Interviewer: The target is a tetratricopeptide TPR_1 repeat-containing protein from Methanobacterium, possibly one domain of it: MGLLGPDRNSFYKKGLEKIQKGDFVGAIKHFDSTLAFDPEFAAAWCDKGVAFNNMGDNMEALKCYEKAIELDPSFLRAWYNKSVILYINDDFEGALKCTDKMLEMPLNESDQVNILNNKGMILNKLGRYREALDYYDKALEINPLEKVILENKKELEEKIGKK

The starting design is a 93-residue minibinder: SKKKKAEDDKTIKLFLEAIEKRLKVIAKQAGMSEDDVKKIMKEYRKEMEKVKDDPKKRDKYIKKVWKDVQKMFFKAFGMPPSKYYPKPYDDDD

Where do they meet?

Designer: The binder's first and third helices cover the target's Lys21 to Phe24. The end of the third helix and the following loop lie against target helices bearing Tyr80, Val84, Tyr87, Ile88 and Met121. Every structure, and every gain, loss or lack of change in binding, is computed rather than measured.

Interviewer: What happens on changing the binder's arginine 22 to tyrosine and phenylalanine 74 to histidine?

Designer: Arg22, in the first helix, grazes the target's Asn53 and Asn54, while Phe74, in the third, rests on its Val148. The mutant is predicted to bind much more weakly. No reliable pose emerges, though histidine may be too polar a partner for valine.

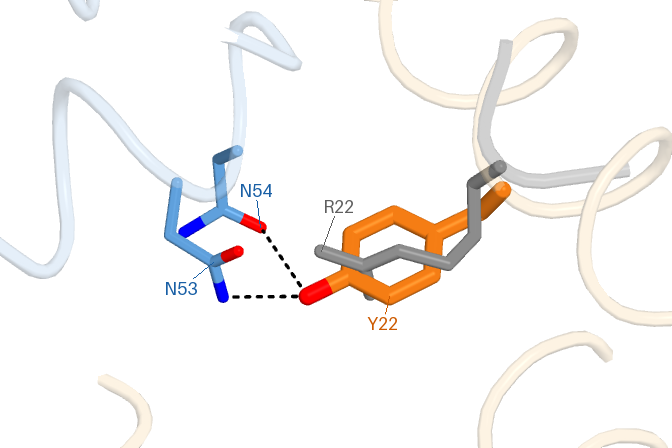
Arginine 22 to tyrosine near target Asn53 and Asn54, with the old side chain gray, the new one orange and target residues blue. Here and below, any dashes link polar atoms that lie close in one sampled model; the text follows the consensus of the predictions, so the two can differ.

Interviewer: And phenylalanine 15 to tyrosine with phenylalanine 73 to tyrosine?

Designer: Phe15 lies against the target's Gly22 and Phe24, and Phe73 against its Ile88. Predicted affinity decreases sharply, and the binder cannot be placed with confidence. Each mutation adds just a hydroxyl, which may be costly to bury at either site.

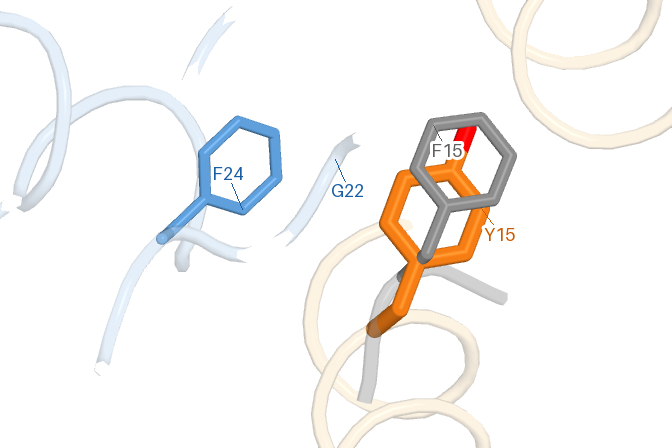
Phenylalanine 15 to tyrosine, beside target Gly22 and Phe24.

Interviewer: What about phenylalanine 15 to tyrosine, arginine 22 to valine and lysine 83 to glutamate?

Designer: Phe15 and Arg22 sit as before. In the loop, Lys83 touches the target's Tyr80, makes a backbone hydrogen bond to its Asn81 and forms a salt bridge with its Asp111. This mutant is predicted to bind far worse. Its pose is uncertain; Asp111 might repel glutamate, but Tyr15 is again a suspect.

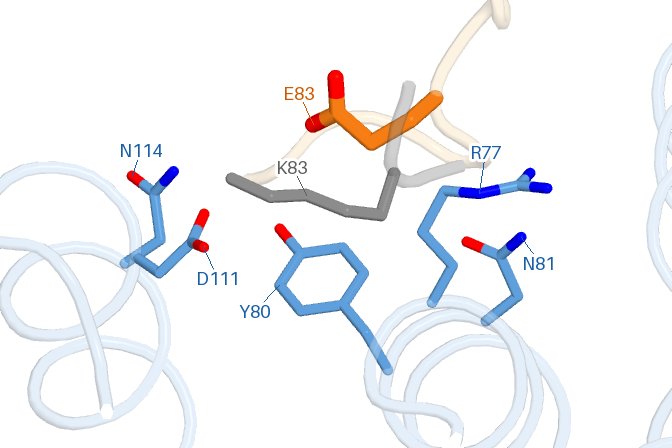
Lysine 83 to glutamate, with target Tyr80, Asn81 and Asp111.

Interviewer: Take arginine 22 to glutamine, glycine 78 to phenylalanine and methionine 79 to tyrosine.

Designer: Arg22 and the loop's Gly78 make only glancing contacts, whereas Met79 nestles among the target's Val84, Tyr87, Asn118 and Met121. The mutations are predicted to impair binding. The binder shifts and Gln22 hydrogen-bonds to target Asn54. Phe78 takes over methionine's site, Tyr79 moves to target Asn114 and Val148, and Lys83 loses its salt bridge. The rearrangement may cost more than it gains.

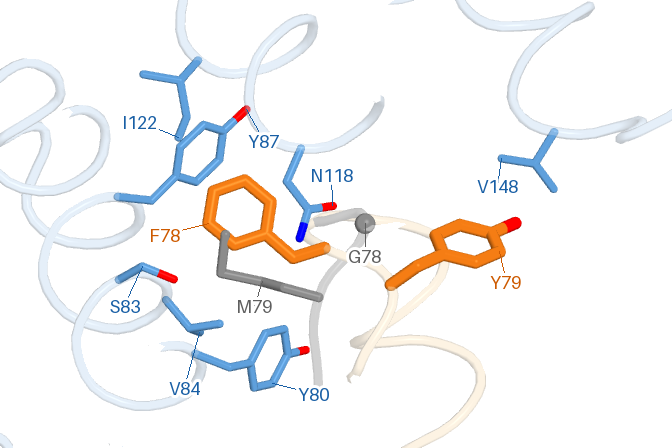
Glycine 78 to phenylalanine and methionine 79 to tyrosine near target Val84, Tyr87 and Val148, with the old binder overlaid on the new pose.

Interviewer: How about glutamine 29 to asparagine, isoleucine 62 to valine, phenylalanine 73 to leucine and tyrosine 85 to phenylalanine?

Designer: Ile62 and Phe73 press on the target's Lys21 and Ile88, while Gln29 and Tyr85 skim its Lys125 and Asn54. Predicted affinity decreases greatly. Asn29 has no lasting contact, and the other three touch only lightly, suggesting that smaller side chains loosen the helices' fit.

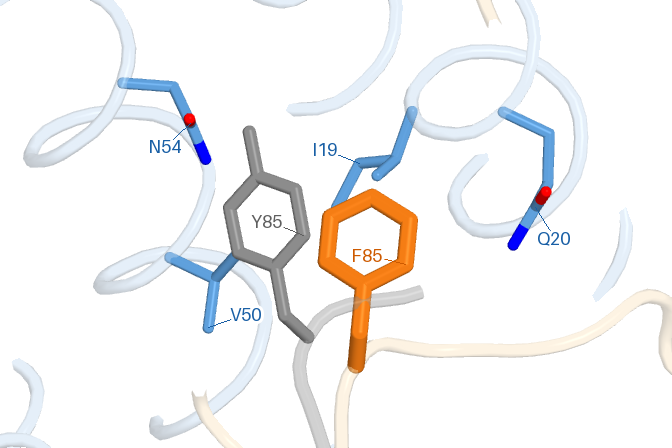
Tyrosine 85 to phenylalanine, with target Ile19, Gln20 and Asn54.

Interviewer: And threonine 11 to isoleucine, lysine 63 to arginine, glycine 78 to lysine and tyrosine 84 to aspartate?

Designer: Thr11 and Tyr84 rest on the target's Asp23 and Arg77, Gly78 grazes its Asn117, Met121 and Val148, and Lys63 has no stable partner. The mutant is predicted to bind more tightly and becomes the parent sequence. Lys78 forms a salt bridge with target Glu155 and backbone hydrogen bonds to Asn117 and Asn152. Ile11 keeps threonine's contact, and Arg63 brushes target Gln20. The new loop bonds plausibly outweigh placing Asp84 near the target's similarly charged Asp111.

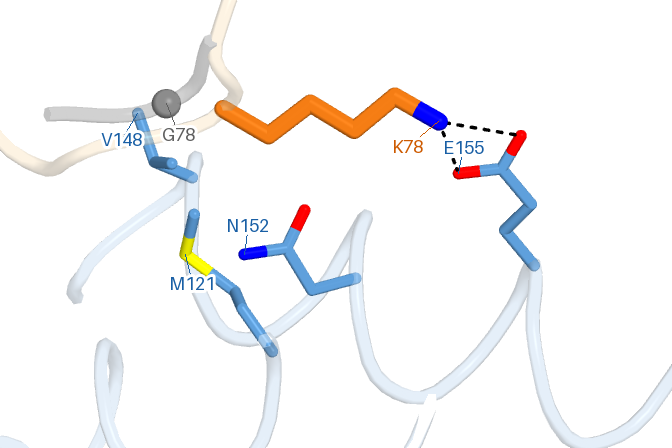
Glycine 78 to lysine, with target Val148, Asn152 and Glu155.

Interviewer: From there, what of phenylalanine 77 to leucine and tyrosine 89 to threonine?

Designer: Phe77 covers the target's Tyr87 and Ile88; Tyr89 makes no consistent contact. Predicted affinity is about the same, so the parent sequence stays. Leu77 retains only Ile88, while Thr89 hydrogen-bonds to target Gln20, perhaps offsetting the loss.

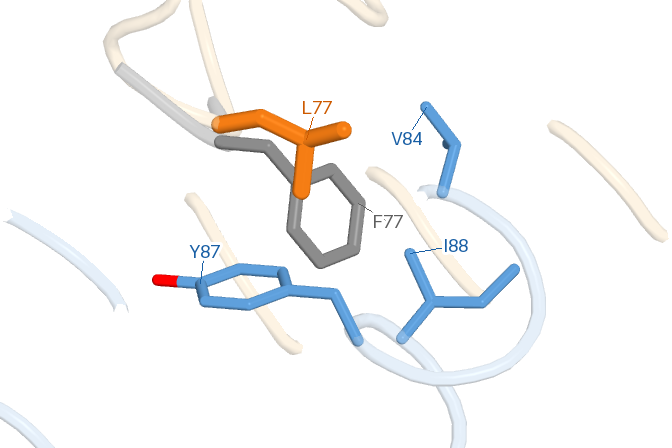
Phenylalanine 77 to leucine, beside target Val84, Tyr87 and Ile88.

Interviewer: Consider alanine 18 to glycine, lysine 78 to valine, tyrosine 85 to serine and tyrosine 89 to methionine.

Designer: Ala18 meets the target's Phe24, Lys78 pairs with its Glu155, and Tyr85 now lies on its Tyr80, Asn81 and Val84. Tyr89 remains free. The set is predicted to impair binding severely, with no dependable pose. Valine cannot form the salt bridge, serine lacks the ring and glycine tends to destabilize helices, so several causes are possible.

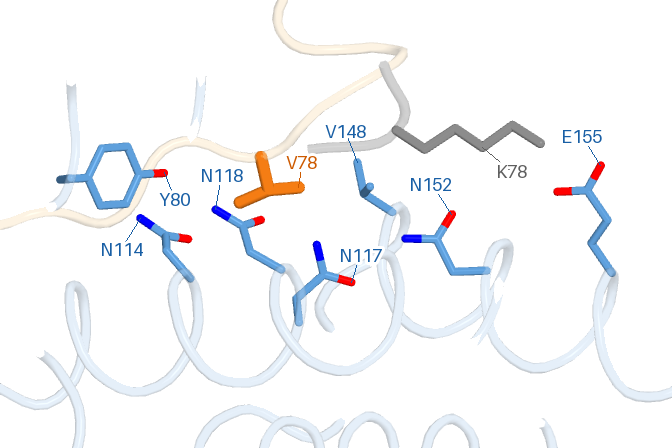
Lysine 78 to valine, overlaid on the earlier pose near target Asn117, Asn152 and Glu155.

Interviewer: What about isoleucine 62 to methionine, phenylalanine 73 to glutamine and proline 80 to alanine?

Designer: Ile62 contacts the target's Lys21, Phe73 its Val84 and Ile88, and Pro80 its Asn114, Asn117, Val148 and Ile149. The mutant is predicted to bind far more weakly. Lacking a trustworthy pose, I can only infer that glutamine suits the nonpolar patch poorly or that alanine slackens the loop.

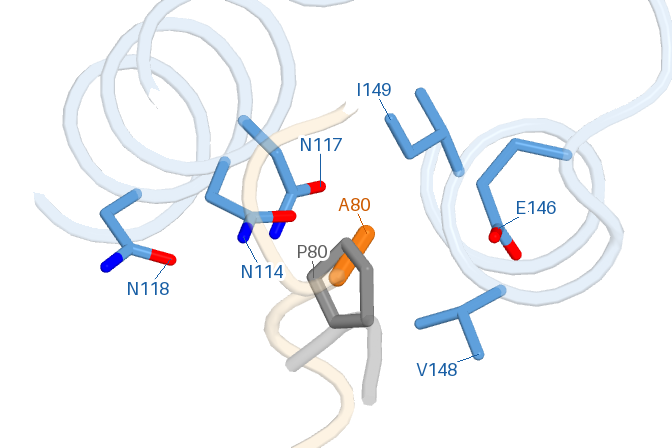
Proline 80 to alanine, overlaid on the earlier pose near target Asn114, Asn117, Val148 and Ile149.

Interviewer: And phenylalanine 15 to isoleucine, arginine 22 to tryptophan, tyrosine 85 to tryptophan and lysine 87 to glutamine?

Designer: Phe15 and Tyr85 pack as described, Arg22 hydrogen-bonds to the backbone of target Asn53, and Lys87 skims target Val50. A large decrease in affinity is predicted. Both tryptophans find packing and Gln87 touches lightly, but Ile15 loses target Phe24. That aromatic pairing may matter more than added bulk elsewhere.

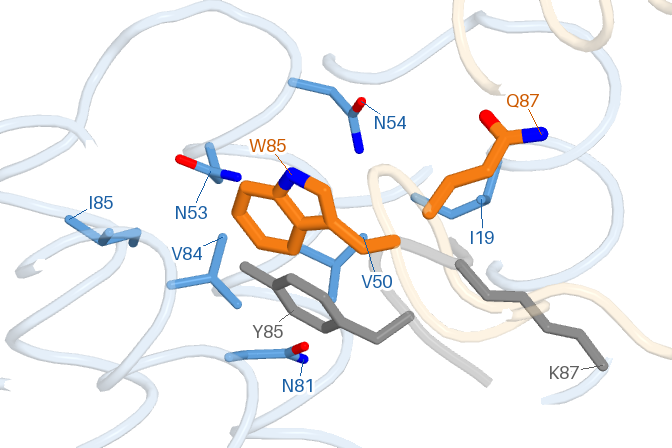
Tyrosine 85 to tryptophan and lysine 87 to glutamine, with target Val50, Asn53, Asn81 and Val84.

Interviewer: How do arginine 22 to glutamate and proline 80 to serine fare?

Designer: Arg22 has that bond to target Asn53, and Pro80 sits against the target's Asn114, Asn117, Val148 and Ile149. The mutant is predicted to bind much worse. Glu22 holds no contact and Ser80 only grazes the surface; either loss could be responsible.

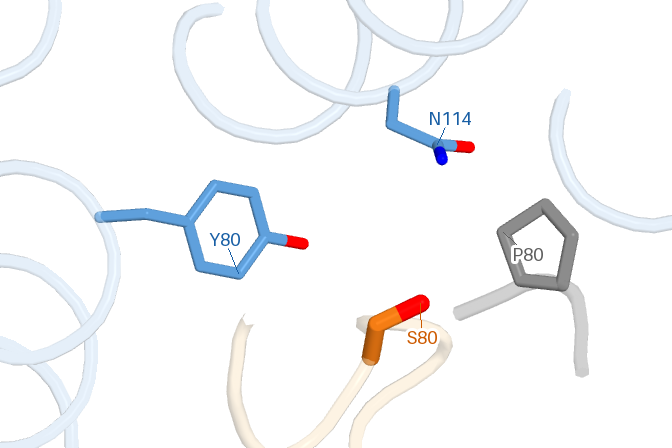
Proline 80 to serine near target Tyr80 and Asn114, with the old binder overlaid on the new pose.

Interviewer: And tryptophan 66 to arginine with proline 86 to methionine?

Designer: Trp66, in the third helix, hydrogen-bonds to the target's Asn54, and the loop's Pro86 brushes its Asn53. Predicted affinity increases, making this the parent sequence. Arg66 lies against target Ile19 and bonds to its backbone. Met86 packs against target Asn53 and Asn54, with a backbone hydrogen bond to Asn81. Either flexible side chain may fit the surface better than the ring it replaces.

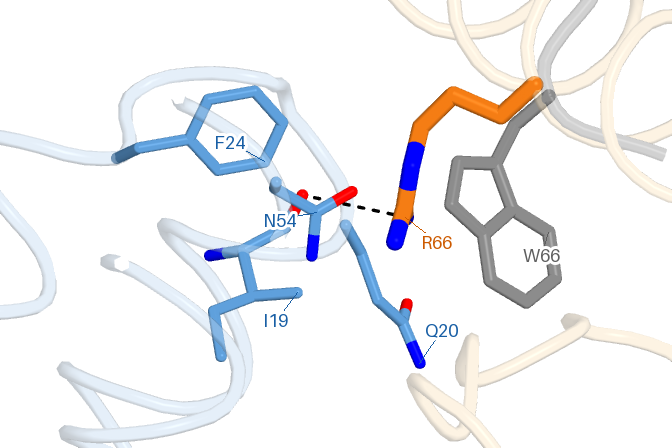
Tryptophan 66 to arginine, with target Ile19, Phe24 and Asn54.

Interviewer: What about serine 82 to leucine and lysine 87 to tryptophan?

Designer: Ser82 rests on the target's Tyr80, and Lys87 just reaches its Val50 and Arg77. The mutant is predicted to bind about as well and is not kept. In a shifted pose, Leu82 meets target Asn53, Asn81 and Val84, and Trp87 meets target Leu76 and Arg77. Pro80 loses some packing, so the changes may cancel.

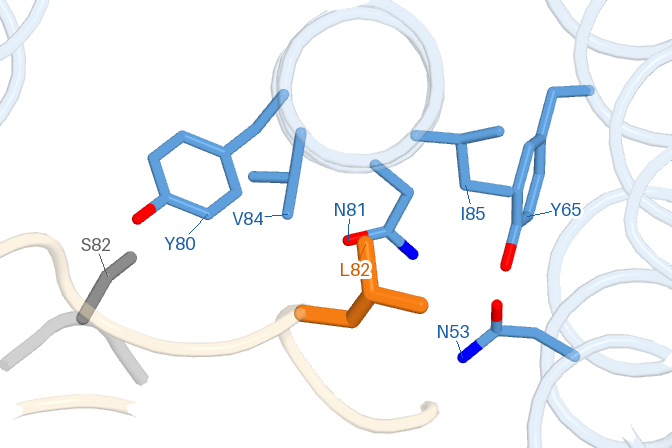
Serine 82 to leucine near target Asn53, Asn81 and Val84, with the old binder overlaid on the new pose.

Interviewer: Take arginine 22 to glutamine, glutamate 34 to aspartate and aspartate 84 to glutamate.

Designer: Neither Arg22 nor the second helix's Glu34 has a firm contact here. Asp84 lies on the target's Arg77 and Tyr80, close to its Asp111. These mutations are predicted to improve binding, and they enter the parent sequence. The pose shifts, Gln22 hydrogen-bonds to both backbone and side chain of target Asn54, and Glu84 bonds to that asparagine while touching target Val50. Asp34 stays free. The added bonds and reduced charge repulsion are likely contributors.

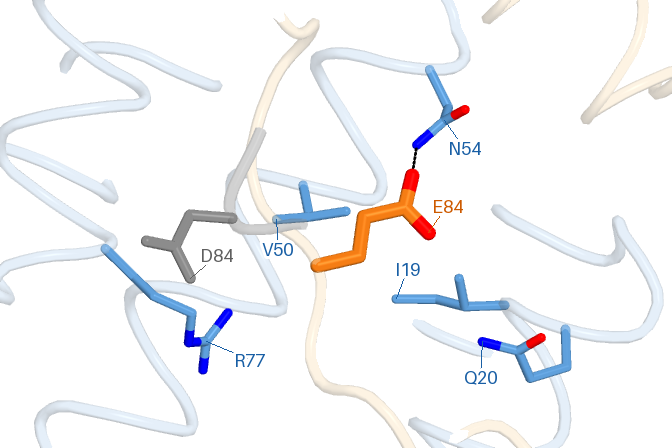
Aspartate 84 to glutamate near target Val50, Asn54 and Arg77, with the old binder overlaid on the new pose.

Interviewer: And glutamine 22 to arginine with tyrosine 85 to phenylalanine?

Designer: Gln22 holds the target's Asn54, and Tyr85 now rests on its Leu16 and Arg77. The mutant is predicted to bind more weakly. The binder shifts, Arg22 merely brushes target Asn53, and Phe85 moves to target Leu76, Tyr80 and Asp111. Arg66 also lets go of Asn54, so losing that network may be the cause.

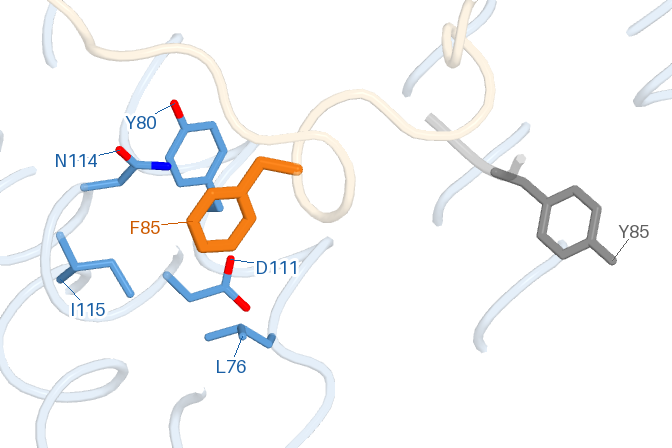
Tyrosine 85 to phenylalanine near target Leu76, Tyr80 and Asp111, with the old binder overlaid on the new pose.

Interviewer: What of arginine 66 to valine and lysine 83 to isoleucine?

Designer: Arg66 engages the target's Ile19, Phe24 and Asn54; Lys83 engages its Arg77, Tyr80, Asn81 and Asp111. Predicted affinity is essentially unchanged, and the parent sequence stands. Val66 loses contact, while Ile83 packs against target Leu76, Arg77 and Tyr80. A new salt bridge from the binder's Glu84 to target Arg77 may help compensate.

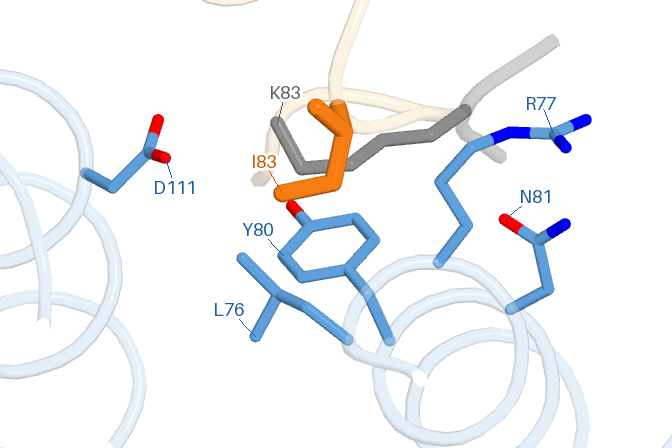
Lysine 83 to isoleucine, with target Leu76, Arg77, Tyr80 and Asp111.

Interviewer: How about glutamine 22 to arginine, methionine 79 to phenylalanine and tyrosine 85 to phenylalanine?

Designer: Gln22 and Tyr85 start as before, with Met79 among the target's Val84, Tyr87, Asn118 and Met121. This mutant is predicted to bind worse. Phe79 keeps methionine's partners, but the pose shifts, Phe85 relocates, and Arg22 bonds to target Asn53's backbone instead of Asn54. The other two mutations lower predicted affinity without Phe79, so they probably explain this result.

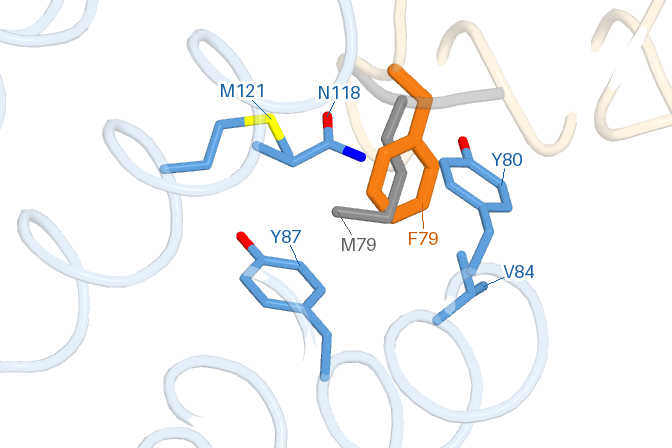
Methionine 79 to phenylalanine, among target Val84, Tyr87, Asn118 and Met121.

Interviewer: Which design comes out best?

Designer: The one carrying Ile11, Gln22, Asp34, Arg63, Arg66, Lys78, Glu84 and Met86. Its interface is modelled confidently, and it is predicted to bind far more tightly than the start.

Its sequence is: SKKKKAEDDKIIKLFLEAIEKQLKVIAKQAGMSDDDVKKIMKEYRKEMEKVKDDPKKRDKYIRKVRKDVQKMFFKAFKMPPSKEYMKPYDDDD

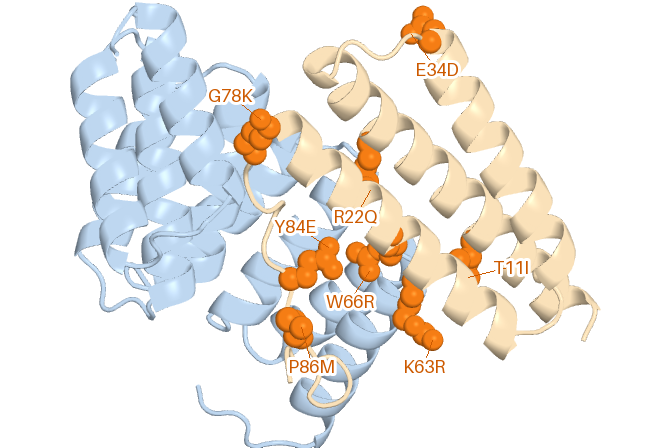
The whole final complex, with the target pale blue, the binder pale orange and side chains that differ from the start as orange spheres.

Interviewer: So what does this target want from a binder?

Designer: The predictions favor nonpolar packing in two places: binder Phe15 and Ala18 against target Phe24, and binder Phe73, Phe77 and Met79 across target Val84, Tyr87, Ile88 and Met121. Around these they favor polar partners, with Gln22 and Glu84 bonding to target Asn54, and a positive Lys78 facing target Glu155. Binder positions 66, 77 and 83 appear more tolerant when other contacts compensate.

They argue against making the binder's Phe15 or Phe73 smaller or more polar, and against replacing its Pro80 or Tyr85. Every mutant combines mutations, however, so each single-position preference remains an inference.